# A nanobody against a DUF4286 family protein

The starting design is a nanobody (VHH) of 123 residues that has no well-defined seat on its target, as the model cannot place it with confidence. The target is a DUF4286 family protein from an Alphaproteobacteria bacterium, possibly a single domain of it.

Target sequence: MLYIVEIPIDGGDLTARMAQMRTWLDHLRYQPGALRSSSAGGKVVFRVEFMVEAEARAFAQAFGGRVLGAAAA

Starting nanobody: QVQLQESGGGLVQAGGSLRLTCALSERTLGILALGWFRQPPGKEREFVASLDLFNDNTHYTDSVKGRFTISRDNAENTLYLQMNSLKTEDTAVYYCAAAEALFYSGARDYDYWGQGTQVTVSS

Backbone model:
Amino acid sequence: MLYIVEIPIDGGDLTARMAQMRTWLDHLRYQPGALRSSSAGGKVVFRVEFMVEAEARAFAQAFGGRVLGAAAA
Amino acid sequence: QVQLQESGGGLVQAGGSLRLTCALSERTLGILALGWFRQPPGKEREFVASLDLFNDNTHYTDSVKGRFTISRDNAENTLYLQMNSLKTEDTAVYYCAAAEALFYSGARDYDYWGQGTQVTVSS
Repeated sequence: MLYIVEIPIDGGDLTARMAQMRTWLDHLRYQPGALRSSSAGGKVVFRVEFMVEAEARAFAQAFGGRVLGAAAA
Repeated sequence: QVQLQESGGGLVQAGGSLRLTCALSERTLGILALGWFRQPPGKEREFVASLDLFNDNTHYTDSVKGRFTISRDNAENTLYLQMNSLKTEDTAVYYCAAAEALFYSGARDYDYWGQGTQVTVSS
């Protein structure tokens, strides 16, 4: 079961936002399955896959995102 | 669309060094990994090195560890491969590549590719 977290990046430094996410994930020892990006009009949306729902919800809370519905792996 | 252009290839004697350069055509939002691949004569393209832009990790195939170094200059939008202690088995066309996704299970599909630069190591 995959839990996808969508994080919009509304302006700001993409590198700094990625560093914050890296540090948070490493500190808690969470390991996502995949990370994808998409961009349009200078905005970036990250979609991060988790195998554990609690990790997905914690990540979404930490970075102002939302958990999309569960998907089959 | 991002375009990648390699340079710095050439003929070098075994034990020598070369530095490959990959220019990206413009700053690209959403690129999460950069890498180098090579295709030896008569063989399939093979992984050489990668730079994970999300967690700053580098990874190298075993045959180049300690001899090759991948690096990037963000200000110049450029990827490098420093190749030291070259061996004849390093002879190949070298390709740079970029990806908009990371797969932490170890498999990566790169989305954008350069045209390649020839490296020939003579004995």

All structures and effects described here are computed, and none has been confirmed by experiment. Residues are numbered sequentially along each chain, without an antibody numbering scheme. Each design is made from, and compared with, the best one so far, called the reference.

## Y104->F

The first mutation removes the hydroxyl from Y104 in the binder's CDR3. With the starting pose uncertain, this tyrosine has no contacts that can be assigned.

The modelled interface improves, and the design becomes the reference. F104 packs against target P32, G33, A34 and L35, where a loop runs into a strand, and its backbone hydrogen-bonds to that of G33. This largely nonpolar patch probably suits a plain ring better than one whose hydroxyl needs a partner.

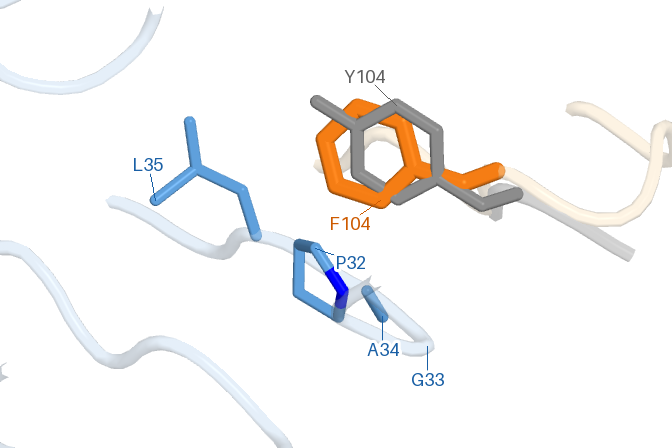
Y104->F beside target P32, G33, A34 and L35, with the old side chain gray, the new one orange and target residues blue. Dashes in these pictures mark polar contacts in a single prediction; the discussion ignores those that don't recur across predictions.

## L32->V

Binder L32, in CDR1, rests against the target's strand residues L35, R36, S37 and F46. Valine is shorter by one carbon.

The calculation strongly disfavors the change, and the reference stands. The nanobody no longer has a reliable pose. Valine is also hydrophobic, so the likely problem is shape: it branches closer to the backbone and may not reach the surface that leucine covers.

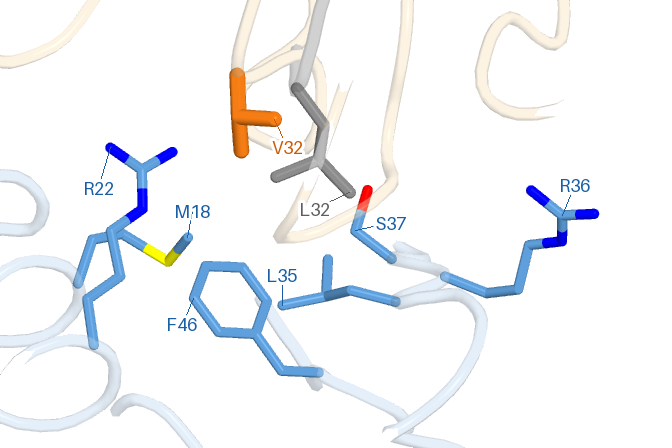
L32->V with target M18, R22, L35, R36, S37 and F46.

## A101->V

In the binder's CDR3, A101 only grazes target L35 and R36. Valine adds two methyl groups.

The predicted effect is positive, and V101 is carried forward. It packs against R36, plausibly using the hydrocarbon portion of the arginine. Valine also favors an extended backbone, which may help this part of CDR3 lie along the target strand.

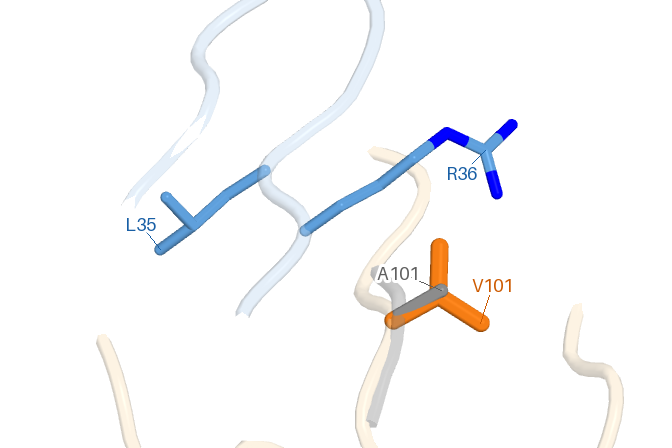
A101->V next to target L35 and R36.

## F104->G

Binder F104 covers target P32 through L35 and shares a backbone hydrogen bond with G33. Glycine removes its entire side chain.

The modelled interface deteriorates sharply, so F104 stays. No dependable pose remains. Glycine could in principle make the same backbone bond, which suggests that the ring's packing is needed to hold the loop in place.

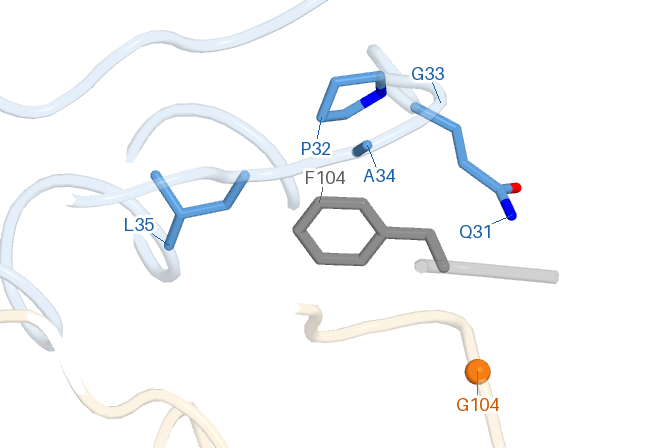
F104->G, with the variant laid onto the earlier design's pose, near target Q31, P32, G33, A34 and L35.

## L102->I

Binder L102 meets the target through a hydrogen bond between its backbone and that of L35. Isoleucine has the same size but branches nearer the main chain.

This design is favored by the calculation and becomes the reference. The bond to L35 persists. Elsewhere, binder L29 gains packing against target G42, while the backbone of binder E100 loses a hydrogen bond to target S37. These shifts do not clearly explain the gain, though a bulky, hydrophobic, beta-branched residue may steady the strand-like pairing.

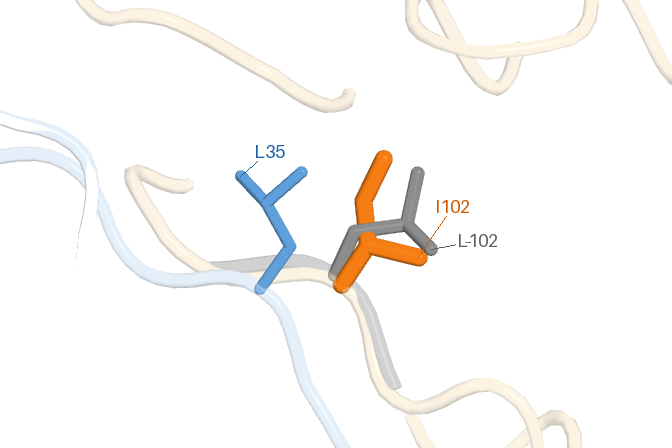
L102->I alongside target L35.

## F104->Y

This mutation restores the hydroxyl to the binder ring that lies over target P32 through L35, now with V101 and I102 present.

It is predicted to be very harmful, and the reference is unchanged. The placement becomes uncertain, as it was at the start. The intervening gains evidently do not compensate for tyrosine, whose hydroxyl may be crowded or left without a partner.

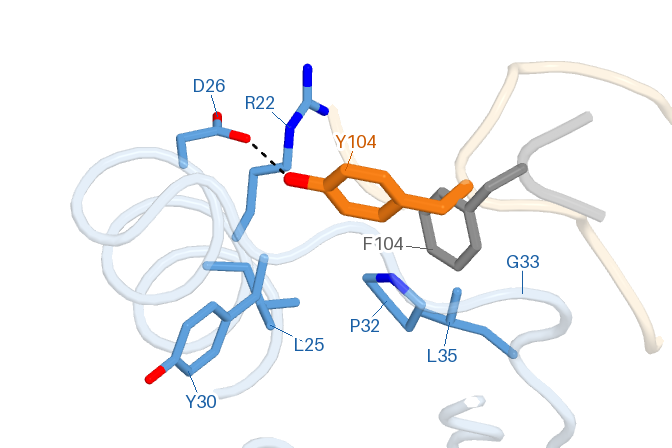
F104->Y among target R22, L25, D26, Y30, P32, G33 and L35.

## L53->G and F104->W

Two binder positions change together. L53 in CDR2, which lightly brushes target M18, loses its side chain, and F104, on the patch from P32 to L35, becomes the larger tryptophan.

The predicted effect is strongly negative, and neither mutation is kept. G53 makes only glancing contact with target T15. W104 retains P32, L35 and the backbone bond to G33, but exchanges packing on G33 and A34 for the helix residues R22 and L25. Binder L32 gains target M18 and loses R36, while binder F54 loses its packing on M21 and its backbone hydrogen bond to R22. The larger ring may displace the binder, or glycine may loosen CDR2; this design cannot separate the two.

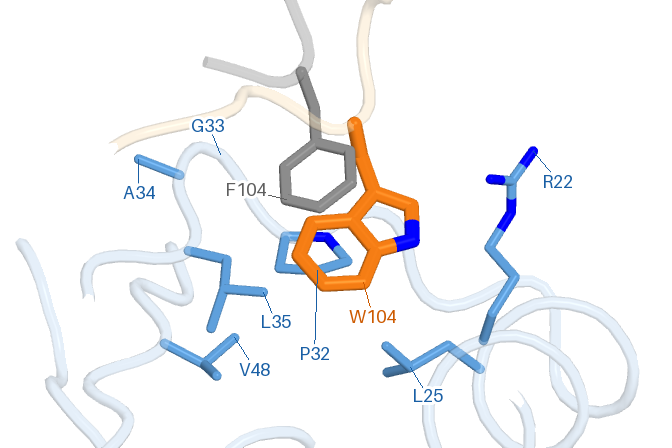
F104->W with target R22, L25, P32, G33, A34, L35 and V48.

## I31->L

Binder I31, in CDR1, lies just within reach of target S37. Leucine moves its branch point outward.

The mutation is predicted to be harmless but brings no clear benefit, so I31 remains. L31 touches S37 just as lightly, and with so little contact the side chain's exact shape probably matters little.

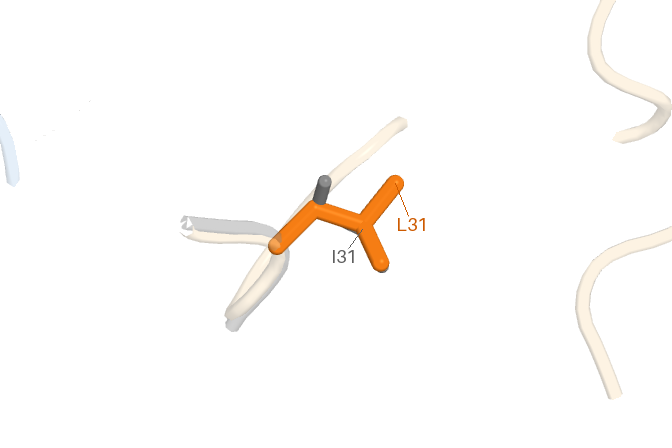
I31->L, with no target residue close enough to be drawn.

## I102->T

Binder I102 pairs its backbone with target L35. Threonine keeps the beta branch but is smaller and polar.

The calculation heavily disfavors this design, and I102 is retained. T102 keeps the backbone bond, adds a hydrogen bond to the L35 backbone and packs against that residue. However, binder L29 leaves target G42, and binder F104 loses both its packing on P32 and its backbone bond to G33. The new local contacts seem to come at the expense of the ring's seating. Since leucine also outperforms what this small polar residue appears to offer, hydrophobic bulk probably matters more here than branching alone.

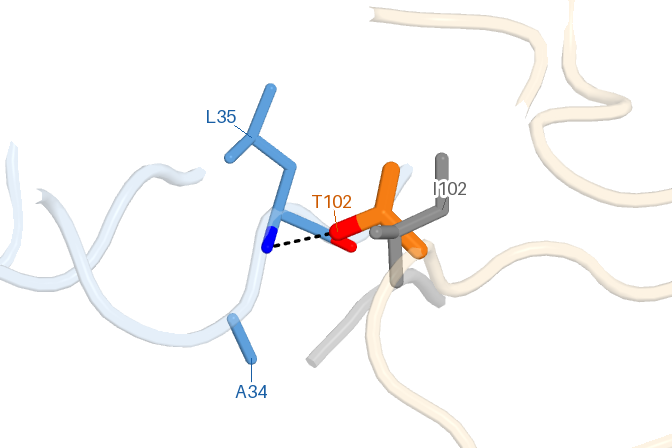
I102->T beside target A34 and L35.

## S105->D and D109->S

These mutations move a negative charge within the binder's CDR3. S105 is in marginal contact with target G33, and D109 has no persistent contact with the target.

The pair is predicted to be helpful, and both enter the reference. Neither D105 nor S109 touches the target consistently, so direct contacts do not explain the gain. An effect on loop shape or electrostatics is possible, and neither mutation can be credited alone.

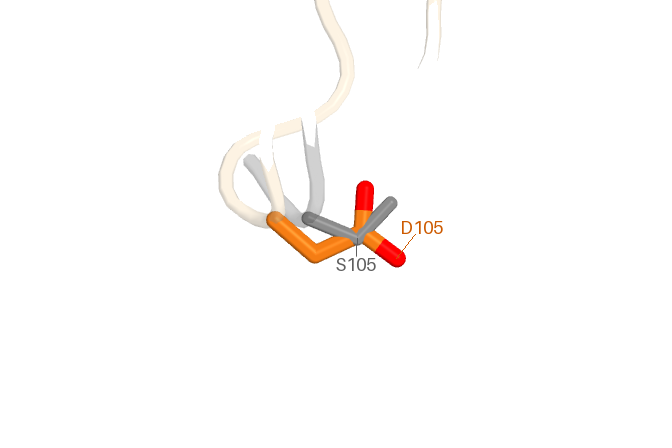
S105->D, with no target residue near enough to be shown.

## F104->G

In the current reference, binder F104 packs on target P32 through L35, pairs its backbone with G33 and makes a backbone hydrogen bond to Q31. Its side chain is again removed.

The predicted effect is large and negative, leaving the reference as it is. The model once more cannot settle on a pose. Even with the other CDR3 mutations, the interface appears to depend on this ring.

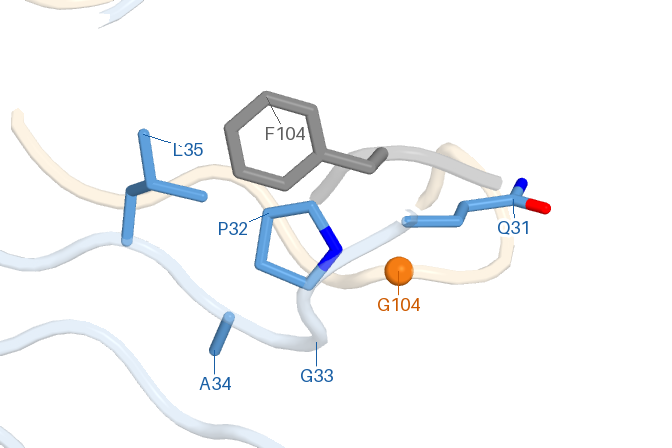
F104->G near target Q31, P32, G33, A34 and L35.

## F104->H

Histidine puts a smaller, polar aromatic ring in place of binder F104, which contacts the target from Q31 to L35.

The modelled interface deteriorates severely, and phenylalanine is kept. This variant also lacks a trustworthy pose. Taken with tyrosine, it suggests that aromaticity is not enough and that polar ring atoms fit this patch poorly.

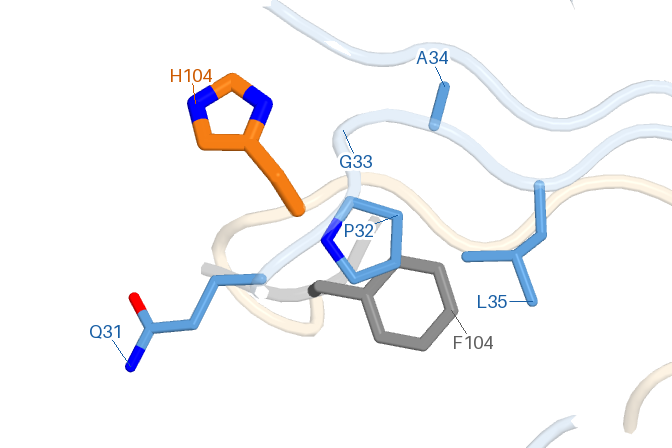
F104->H with target Q31, P32, G33, A34 and L35.

## V101->A

Binder V101, which packs against target R36, returns to the original alanine.

The reversal is disfavored by the calculation, so V101 stays. A101 still packs on R36, and the backbone of binder E100 regains a hydrogen bond to target S37, so the contacts alone do not account for the loss. Valine's larger surface or its preference for an extended backbone would explain the results in both directions.

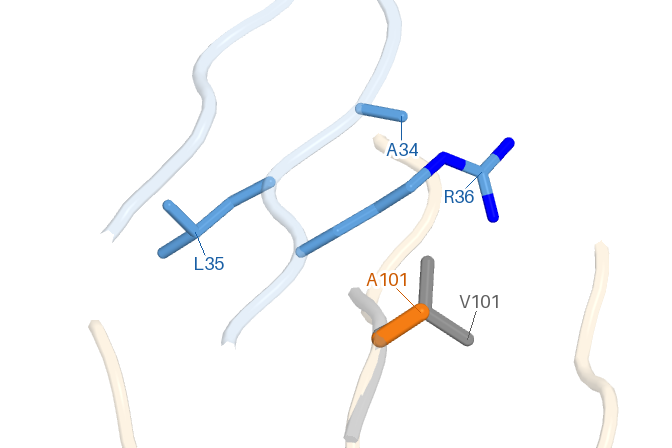
V101->A beside target A34, L35 and R36.

## E100->N

Binder E100, in CDR3, forms a backbone-to-backbone hydrogen bond with target S37. Asparagine is shorter and uncharged.

The calculation finds no appreciable difference, and E100 is retained. N100 preserves that bond and adds another to the S37 backbone, while binder F104 gains packing on target Q31. The position probably contributes mainly through its main chain, which both residues supply.

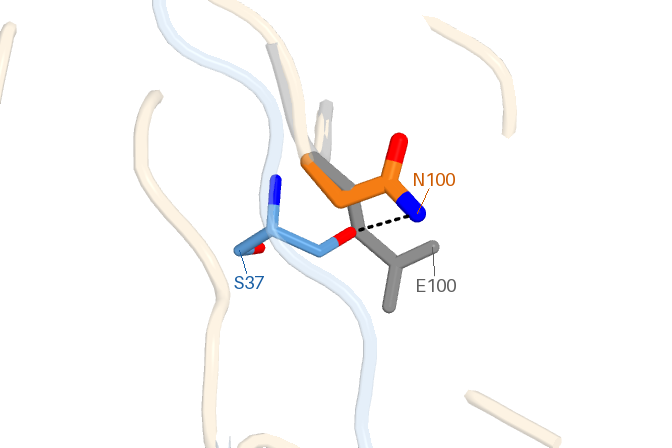
E100->N next to target S37.

## D56->E

In the binder's CDR2, D56 barely reaches R22 on the target helix. Glutamate extends the same charge by one carbon.

The predicted effect is neutral, and the reference keeps D56. E56 packs on R22 and forms a salt bridge with it, and binder F104 again picks up target Q31. A salt bridge may yield little if the cost of ordering and desolvating flexible side chains offsets their attraction.

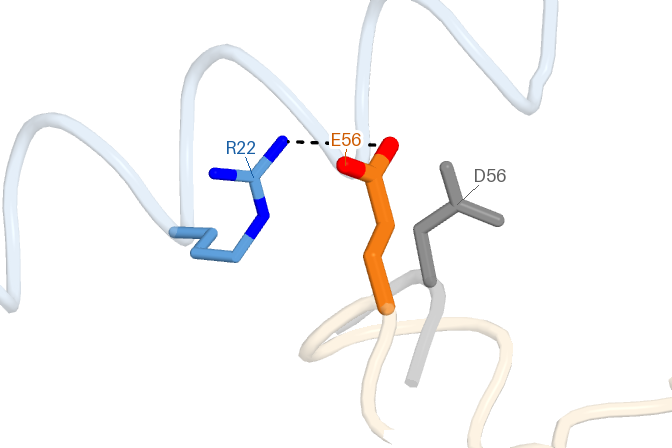
D56->E with target R22.

## N55->D

Binder N55, also in CDR2, has only slight contact with target R22. Aspartate has nearly the same shape but carries a negative charge.

The mutation is predicted to be harmful and is not adopted. D55 packs against R22 without forming a salt bridge. The contacts leave the loss unexplained, although an unpaired charge beside binder D56 could strain the loop.

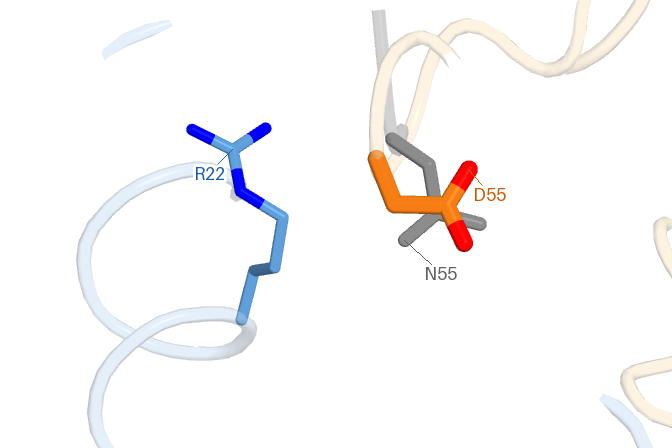
N55->D with target R22.

## The final design

The best design overall carries A101->V, L102->I, Y104->F, S105->D and D109->S, all in CDR3. The calculation favors it by a wide margin over the start, although its interface is predicted with only moderate confidence.

Final nanobody: QVQLQESGGGLVQAGGSLRLTCALSERTLGILALGWFRQPPGKEREFVASLDLFNDNTHYTDSVKGRFTISRDNAENTLYLQMNSLKTEDTAVYYCAAAEVIFFDGARSYDYWGQGTQVTVSS

CDR3 runs along the target strand, with backbone pairs between binder E100 and target S37, I102 and L35, and F104 and G33. Binder F103 rests on target A34. In CDR1, L29 packs on target V44, the G30 backbone hydrogen-bonds to S37, and L32 covers L35 through S37 and F46. From CDR2, F54 lies against target L35 and the helix residues M18, M21 and R22.

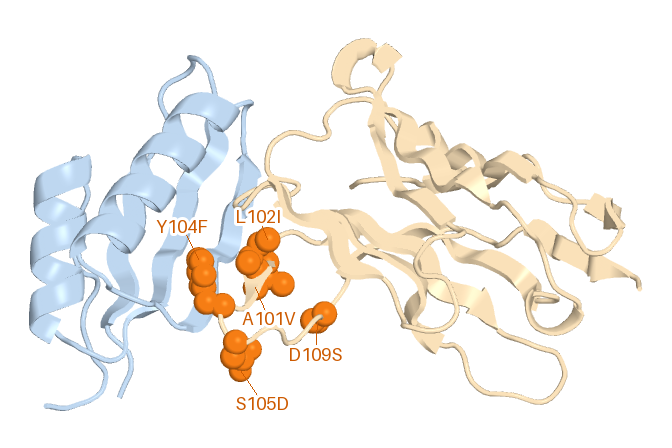
The whole final complex, with the target pale blue, the binder pale orange and the side chains that differ from the start as orange spheres.

## What this target wants from a binder

The predictions favor a CDR3 that pairs its backbone with the target strand from G33 to S37 and supports that pairing with nonpolar side chains. On the binder, they call for phenylalanine at 104, isoleucine at 102, valine at 101 and the reach of leucine at 32. F54 supplies aromatic packing against the helix, though it is never varied. D105 and S109 are favored as a pair, while positions 31, 56 and 100 tolerate the substitutions tried.

The calculation argues against glycine or a polar ring at 104, smaller residues at 32 and 101, threonine at 102, aspartate at 55, and the combination of G53 with W104. An added hydrogen bond or salt bridge does not by itself bring a predicted gain here, whereas well-fitted hydrophobic side chains around the paired backbone are repeatedly favored.